# Substitutions in a minibinder against Caenorhabditis ATG12

The binder covered a surface of the ubiquitin-like protein ATG12 centred on an exposed β-strand, with a helix on one side and a proline-rich N-terminal stretch nearby. All structures and outcomes described here came from computation, and none was confirmed by experiment.

Target sequence: MSEIQPQDAPKLKPPKIRVRIDKIDDESGEVKKKNYDIKLSDTVAHFTATMRKVLRIPASDSLFFYIHERFSPSLDTTFEILARHYAEKDEKGKEVLHLKFSTTPVYG

Starting binder, 74 residues: GYYDYKNPWAQYFKRYYTLLRAKEKDGYVIFLYRSNYAYYEDPYAIVVYDSNGQVEYAQYEDTFDEGLREYRRA

Predicted complex (target, then binder):
Amino acid sequence: MSEIQPQDAPKLKPPKIRVRIDKIDDESGEVKKKNYDIKLSDTVAHFTATMRKVLRIPASDSLFFYIHERFSPSLDTTFEILARHYAEKDEKGKEVLHLKFSTTPVYG
Amino acid sequence: GYYDYKNPWAQYFKRYYTLLRAKEKDGYVIFLYRSNYAYYEDPYAIVVYDSNGQVEYAQYEDTFDEGLREYRRA
């Protein structure tokens, strides 16, 4: 019997996107990239509120996310829109949205 | 359509992951899972469910210790 593999699994495809996050300007690579699955219906605003808790960002600090180290999307933007325009496929064909975060406004 | 609109994300975790820990906090249910497939990168998942049983988000970690730590913090 064939073993079950991810591409052979039943088609239970939730409306989500894989988001990979690291810190902006981490030249050393010391900050490990973190992976999340995020609902396509979530806004950047909701995502930021969630990630403040997950990344343990104090309420007194800002939290900004950047695409391509160039721009921070508006808080109204959904992850459906972000995935459509900026997600990239990995070697297995899976869509991944790459974000970087900063606690100060930064452009790379 | 052939796509099940109810809890498709919860069904995914039920089928492909093994539950290790469960807690309730502020109306949310938080599960720590391990992937059933040894070759998955970051096989530990912290999955937060809302009061309707829908997944809010999933967070993935590569070791049990990191997975347990993040589960406890959620």

The binder's fourth strand ran alongside the target's, with backbone hydrogen bonds from binder Ala58 to target Asp37 and from binder Tyr60 to target Asn35. Acidic binder residues met the target's Lys32, Lys34 and Lys39, while Trp9, in the binder's first helix, lay against the target's Pro14, Lys16 and Asp37 to Lys39. Each step substituted residues in the best design so far and was compared with it.

## Step 1: Tyr57Ser

Binder Tyr57, on the fourth strand, rested against Thr50 and Val54 of the target helix. Serine was predicted to impair binding severely. The complex could no longer be modelled reliably, probably because so small a side chain left this nonpolar patch uncovered.

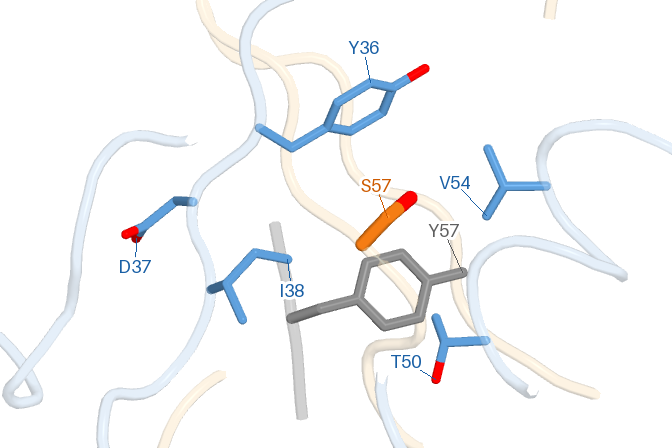
Tyr57Ser near target Tyr36, Ile38, Thr50 and Val54, with the old side chain gray, the new one orange and target residues blue. Only one of the repeated predictions is pictured each time, with dashes for its possible hydrogen bonds; the text follows the consensus of the predictions, so the two can differ.

## Step 2: Val55Ile

Val55, in the binder loop before that strand, grazed target Lys39. The modelled interaction was essentially unchanged, and valine stayed. Isoleucine showed a backbone hydrogen bond to that lysine, but its extra carbon apparently added little.

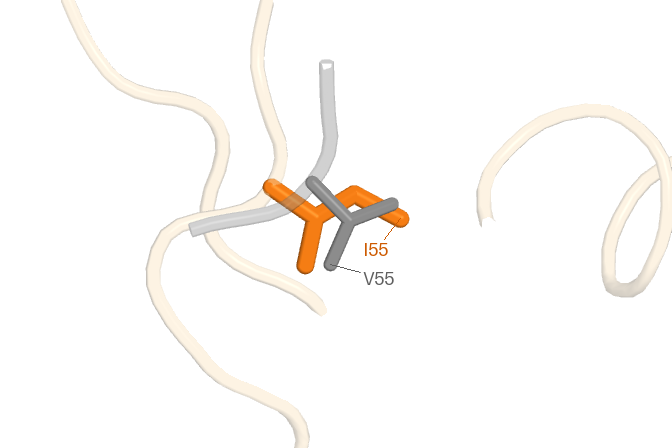
Val55Ile, with no target residue close enough to be drawn.

## Step 3: Ala58His

Binder Ala58 paired through its backbone with target Asp37. The calculation strongly disfavored histidine and found no dependable binding arrangement. A bulky ring may have crowded the site and kept the strands from pairing.

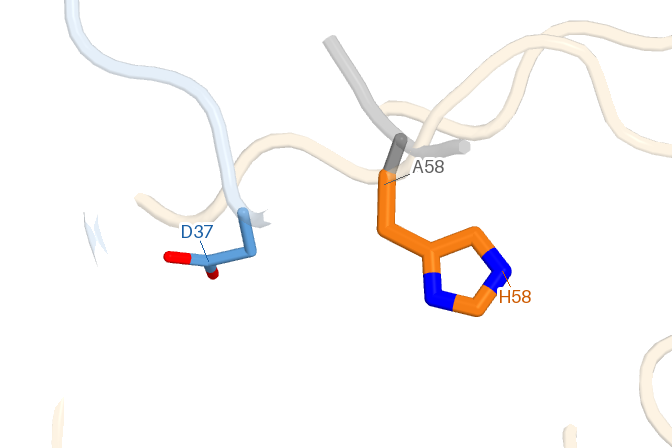
Ala58His beside target Asp37.

## Step 4: Glu70Asp

Glu70, in the binder's second helix, had no consistent contact with the target. The variant was predicted to bind about equally well and was not kept. The shorter acid also found no partner, which may explain the indifference, although binder Glu61 now leaned against target Lys34.

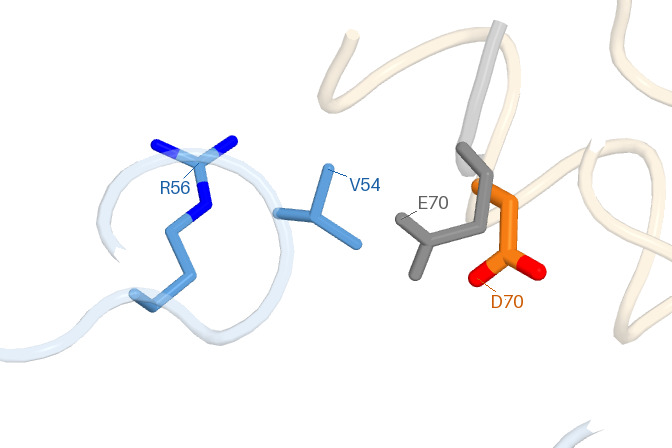
Glu70Asp near target Val54 and Arg56.

## Step 5: Arg73Leu

Binder Arg73, late in the second helix, lay against target Arg56, bringing positive charges together. Leucine was predicted to improve binding, and this variant became the best design so far.

Leu73 kept the contact and added a backbone hydrogen bond to the same arginine. It probably helped by removing repulsion while still offering a nonpolar surface. Elsewhere, binder Asp42 gained a salt bridge with target Lys32, and binder Tyr16 left target Pro10.

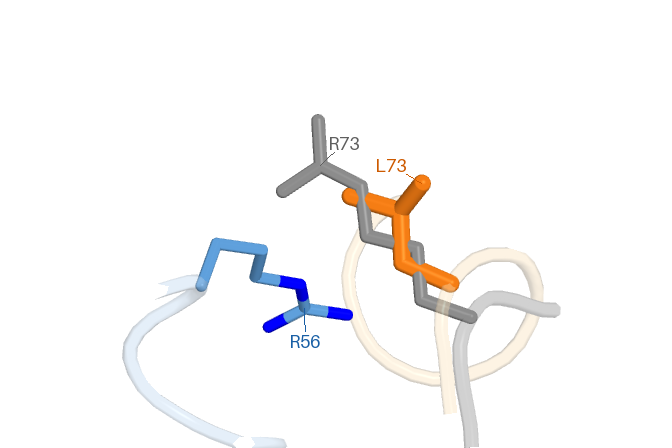
Arg73Leu beside target Arg56.

## Step 6: Tyr60Phe

Besides its backbone pairing, binder Tyr60 lay against target Arg18, Asn35, Tyr36 and Asp37 and hydrogen-bonded to that aspartate. With phenylalanine, the modelled interaction became far weaker, and the binder's placement was uncertain. Only the hydroxyl had been removed, suggesting that its hydrogen bond helped anchor the ring in these polar surroundings.

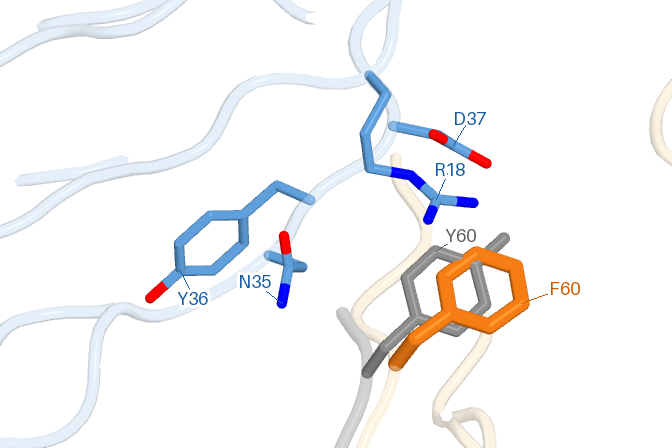
Tyr60Phe overlaid on the earlier pose, with target Arg18, Asn35, Tyr36 and Asp37.

## Step 7: Tyr60Thr

The same tyrosine, spanning target Arg18 and Asn35 to Asp37, was replaced by threonine. This variant was predicted to bind much worse and yielded no trustworthy complex. Threonine has a hydroxyl, but presumably could neither reach the aspartate nor replace the ring's broad surface.

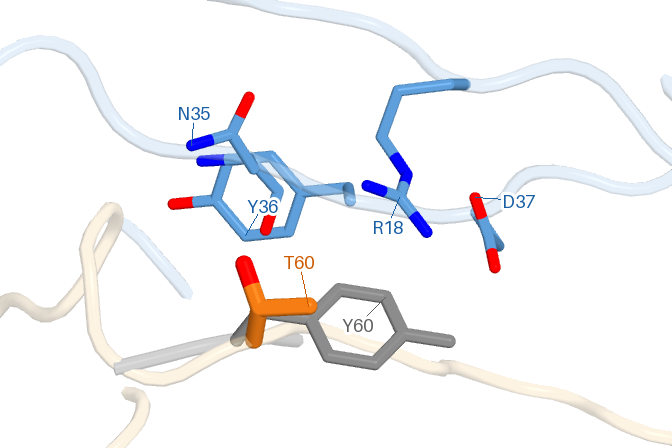
Tyr60Thr overlaid on the earlier pose, with target Arg18 and Asn35 to Asp37.

## Step 8: Glu56Lys, Tyr57Leu and Ala58Leu

Binder Glu56 formed a salt bridge with target Lys39 and a hydrogen bond with target His46. Its neighbors Tyr57 and Ala58 met the target's helix and strand, respectively. Together, the substitutions were heavily disfavored by the calculation, which could not place the binder reliably. Charge reversal, loss of the ring and crowding at position 58 could each have contributed.

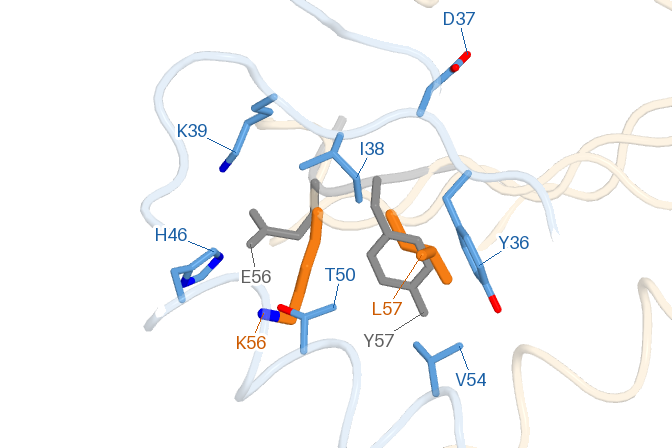
Tyr57Leu and Glu56Lys overlaid on the earlier pose, near target Lys39, His46, Thr50 and Val54.

## Step 9: Glu56Asn, Ala58Met and Tyr60Lys

These fourth-strand residues held the target's Lys39 and His46 (Glu56), Asp37 (Ala58), and Arg18 and Asn35 to Asp37 (Tyr60). Predicted binding deteriorated sharply, and no credible complex emerged. The variant lacked both the acid and the tyrosine and had added bulk at position 58, so no single cause could be assigned.

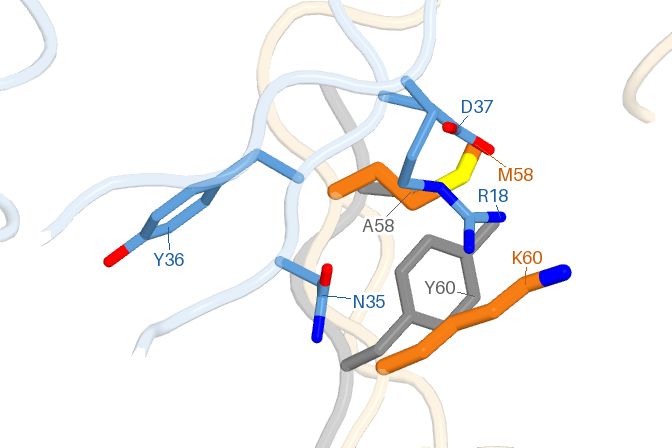
Tyr60Lys and Ala58Met overlaid on the earlier pose, near target Arg18, Asn35 and Asp37.

## Step 10: Tyr16Trp

Tyr16, in the binder's first helix, touched target Ala9. Tryptophan made no appreciable difference to predicted binding and was not retained. It only brushed target Gln5, suggesting that the N-terminal stretch offered no snug site for a larger ring.

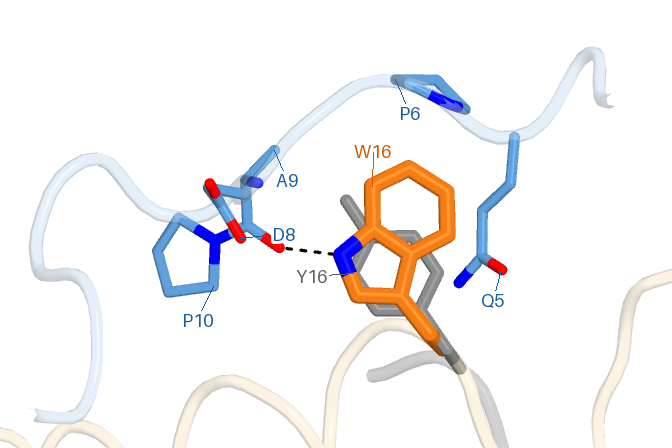
Tyr16Trp near target Gln5, Pro6, Ala9 and Pro10.

## Step 11: Tyr39Leu, Gln59Glu and Asp62Glu

Binder loop residue Tyr39 skimmed target Gln5, strand residue Gln59 lay against target Tyr36, and loop residue Asp62 formed a salt bridge with target Lys32. The modelled interaction became much weaker.

The binder shifted position. Its Glu59 kept the tyrosine contact and gained a salt bridge with target Lys34, but Glu62 had no lasting partner and Leu39 only grazed target Lys92. Binder Asp42, Glu56 and Glu70 lost salt bridges with target Lys32, Lys39 and Arg56, respectively. These losses probably outweighed the new contacts, which included a hydrogen bond from binder Tyr28 to target Lys53.

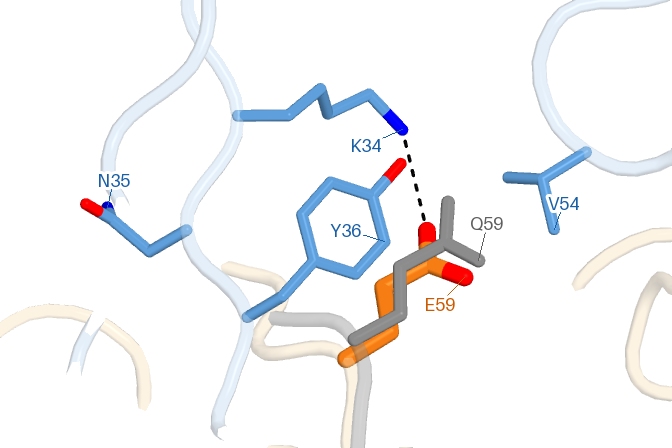
Gln59Glu near target Lys34, Asn35, Tyr36 and Val54.

## Step 12: Tyr39Lys, Val55Ile and Tyr57Phe

Binder Tyr39 and Val55 lightly touched target Gln5 and Lys39, respectively, while Tyr57 covered target Thr50 and Val54. The calculation favored this combination, and all three substitutions were carried forward.

Binder Phe57 covered the same patch, so the hydroxyl appeared dispensable here. The binder's Ile55 remained marginal and its new Lys39 had no regular contact. Binder Trp9 and Glu56 lost touch with target Ile38 and His46, respectively, and binder Arg69 approached the like-charged target Arg56. Phenylalanine may have suited the nonpolar patch better, but the contacts did not establish the source of the gain.

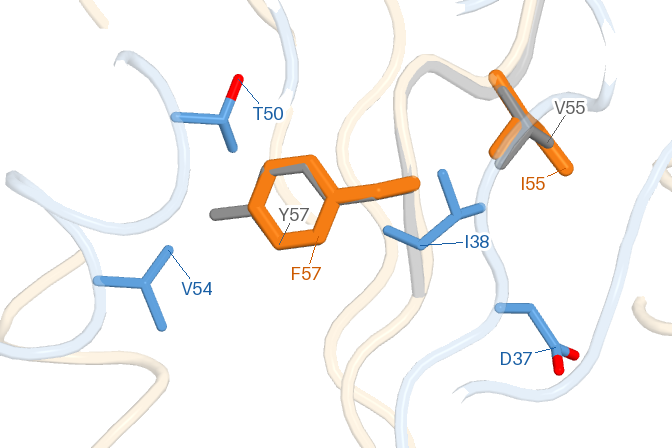
Tyr57Phe and Val55Ile near target Asp37, Ile38, Thr50 and Val54.

## Step 13: Glu56Arg, Leu73Ile and Ala74Leu

Binder Glu56 paired with target Lys39, while Leu73 and, more faintly, the terminal Ala74 touched target Arg56. The set was predicted to impair binding greatly.

The binder's new Arg56 formed a salt bridge with target Asp42 but sat close to the positive target Lys39. Binder Ile73 kept its contact, and Leu74 skimmed target Lys53 and Val54. Turning attraction into repulsion was the likeliest cause, though it was not tested alone.

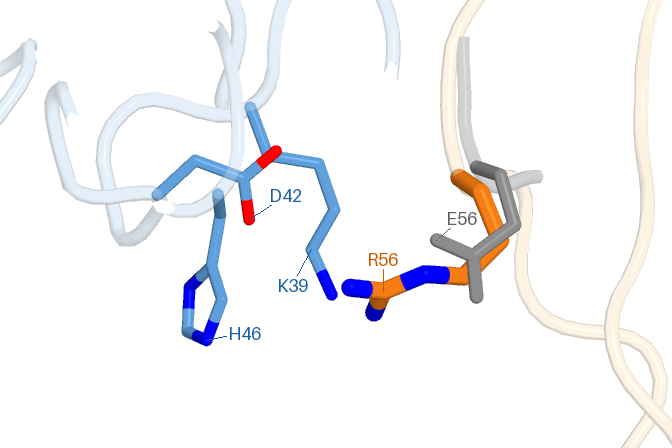
Glu56Arg near target Lys39, Asp42 and His46.

## Step 14: Phe13Tyr, Phe31Met and Gln54Tyr

Phe13 in the binder's first helix, Phe31 in its second strand and Gln54 in a loop all lacked consistent target contacts. The modelled interaction grew stronger, making this the best design so far. Binder Tyr13 just reached target Asp37, while Met31 and Tyr54 stayed clear of the target. These contacts did not explain the gain, which may have arisen within the binder's own fold.

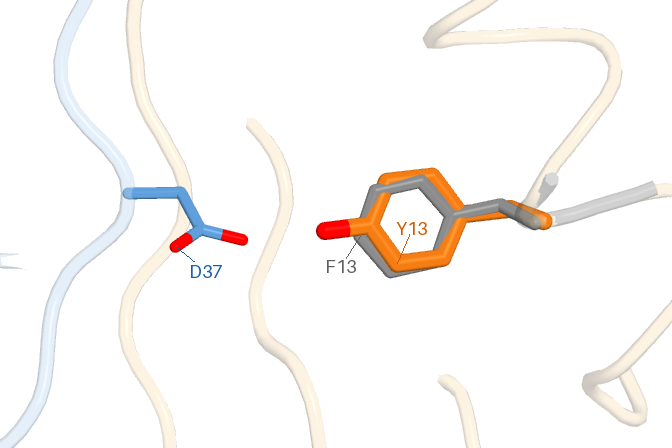
Phe13Tyr near target Asp37, with the old binder overlaid on the new pose.

## Step 15: Glu41Trp, Glu56Ser and Ala58Leu

Binder loop residue Glu41 and strand residue Glu56 formed salt bridges with target Arg20 and Lys39, respectively, and Ala58 paired with target Asp37. The variant was predicted to bind far worse, with no reliable placement. Removing acids from a basic surface and enlarging position 58 were both plausible causes.

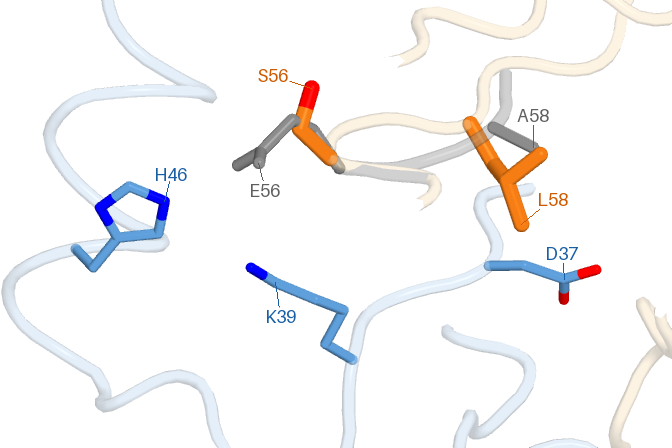
Ala58Leu and Glu56Ser overlaid on the earlier pose, near target Asp37, Lys39 and His46.

## Step 16: Tyr16Met, Tyr40His and Tyr60Trp

Binder Tyr16 now rested on target Pro6, loop residue Tyr40 had no regular partner, and Tyr60 retained its site across target Arg18 and Asn35 to Asp37. These substitutions were strongly disfavored by the calculation, leaving the binding mode unresolved. Tryptophan lacks tyrosine's hydroxyl and has a different shape, which made position 60 the main suspect, although the others could have contributed.

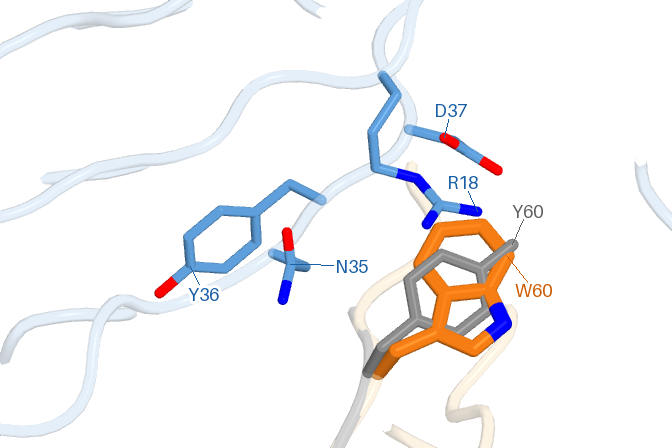
Tyr60Trp overlaid on the earlier pose, with target Arg18, Asn35, Tyr36 and Asp37.

## Step 17: Tyr3Val, Asp62Tyr and Glu70Trp

Binder Tyr3, in the opening loop, made no consistent contact, Asp62 touched target Lys32, and Glu70 formed a salt bridge with target Arg56. The modelled interaction weakened greatly.

In a shifted pose, binder Trp70 lay against target Lys34, while Val3 and Tyr62 had no lasting partners. Binder Asp42 lost its salt bridge with target Lys32, although Leu73 regained a backbone hydrogen bond to target Arg56. Replacing acids with large rings probably cost too much charge complementarity.

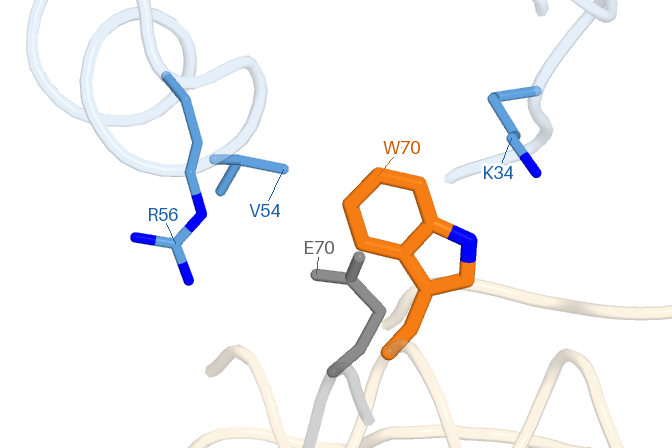
Glu70Trp near target Lys34, Val54 and Arg56.

## Step 18: Tyr40Glu

Binder loop residue Tyr40 had no persistent target contact. Glutamate left predicted binding about the same and was not adopted. It too found no partner, suggesting that added negative charge did little without a basic residue in reach.

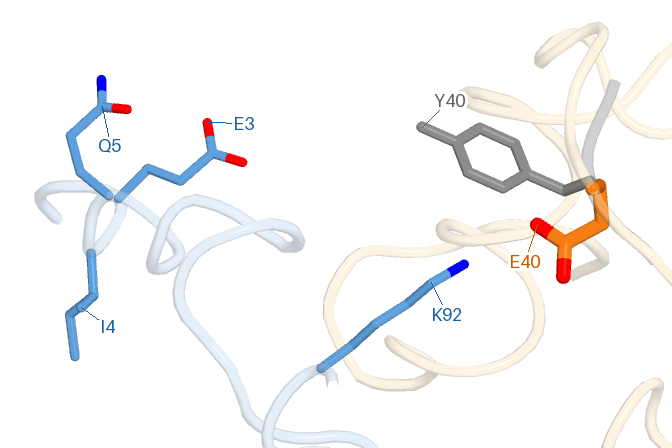
Tyr40Glu near target Glu3, Ile4, Gln5 and Lys92.

## The best design overall

The design from step 14 was the best overall, carrying Phe13Tyr, Phe31Met, Tyr39Lys, Gln54Tyr, Val55Ile, Tyr57Phe and Arg73Leu. It was predicted to bind far better than the starting design, and its interface was modelled with confidence.

Final sequence: GYYDYKNPWAQYYKRYYTLLRAKEKDGYVIMLYRSNYAKYEDPYAIVVYDSNGYIEFAQYEDTFDEGLREYRLA

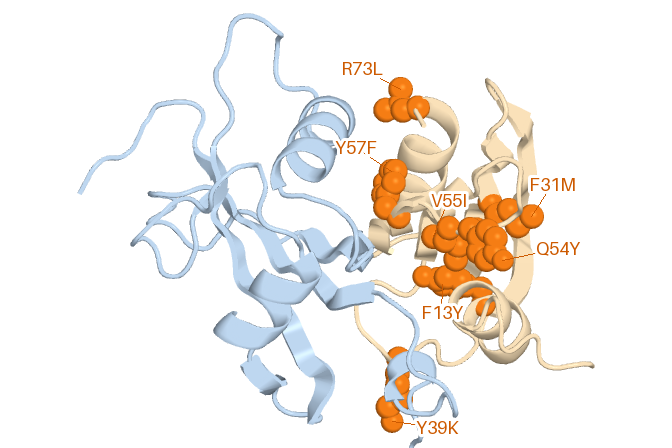
The final complex, with the target pale blue, the binder pale orange and side chains that differ from the start as orange spheres.

## What the predictions favored against ATG12

The predictions favored a binder strand paired with target Asn35 to Asp37. Along it, binder position 57 suited an aromatic ring over target Thr50 and Val54, position 58 a small alanine, and position 60 tyrosine, with both ring and hydroxyl. Binder Trp9 provided a further broad contact near target Pro14 and Lys16, but was never varied.

Around this core, the best model placed acids at binder positions 41, 42, 56, 61, 62 and 70, facing the target's Arg20, Lys32, Lys34, Lys39 and Arg56. Evidence for their importance came mainly from combined substitutions. Beside target Arg56, leucine at binder position 73 was favored over arginine.

The calculations argued against shrinking position 57 to serine, enlarging position 58, replacing Tyr60, and putting a positive charge at binder position 56, opposite target Lys39.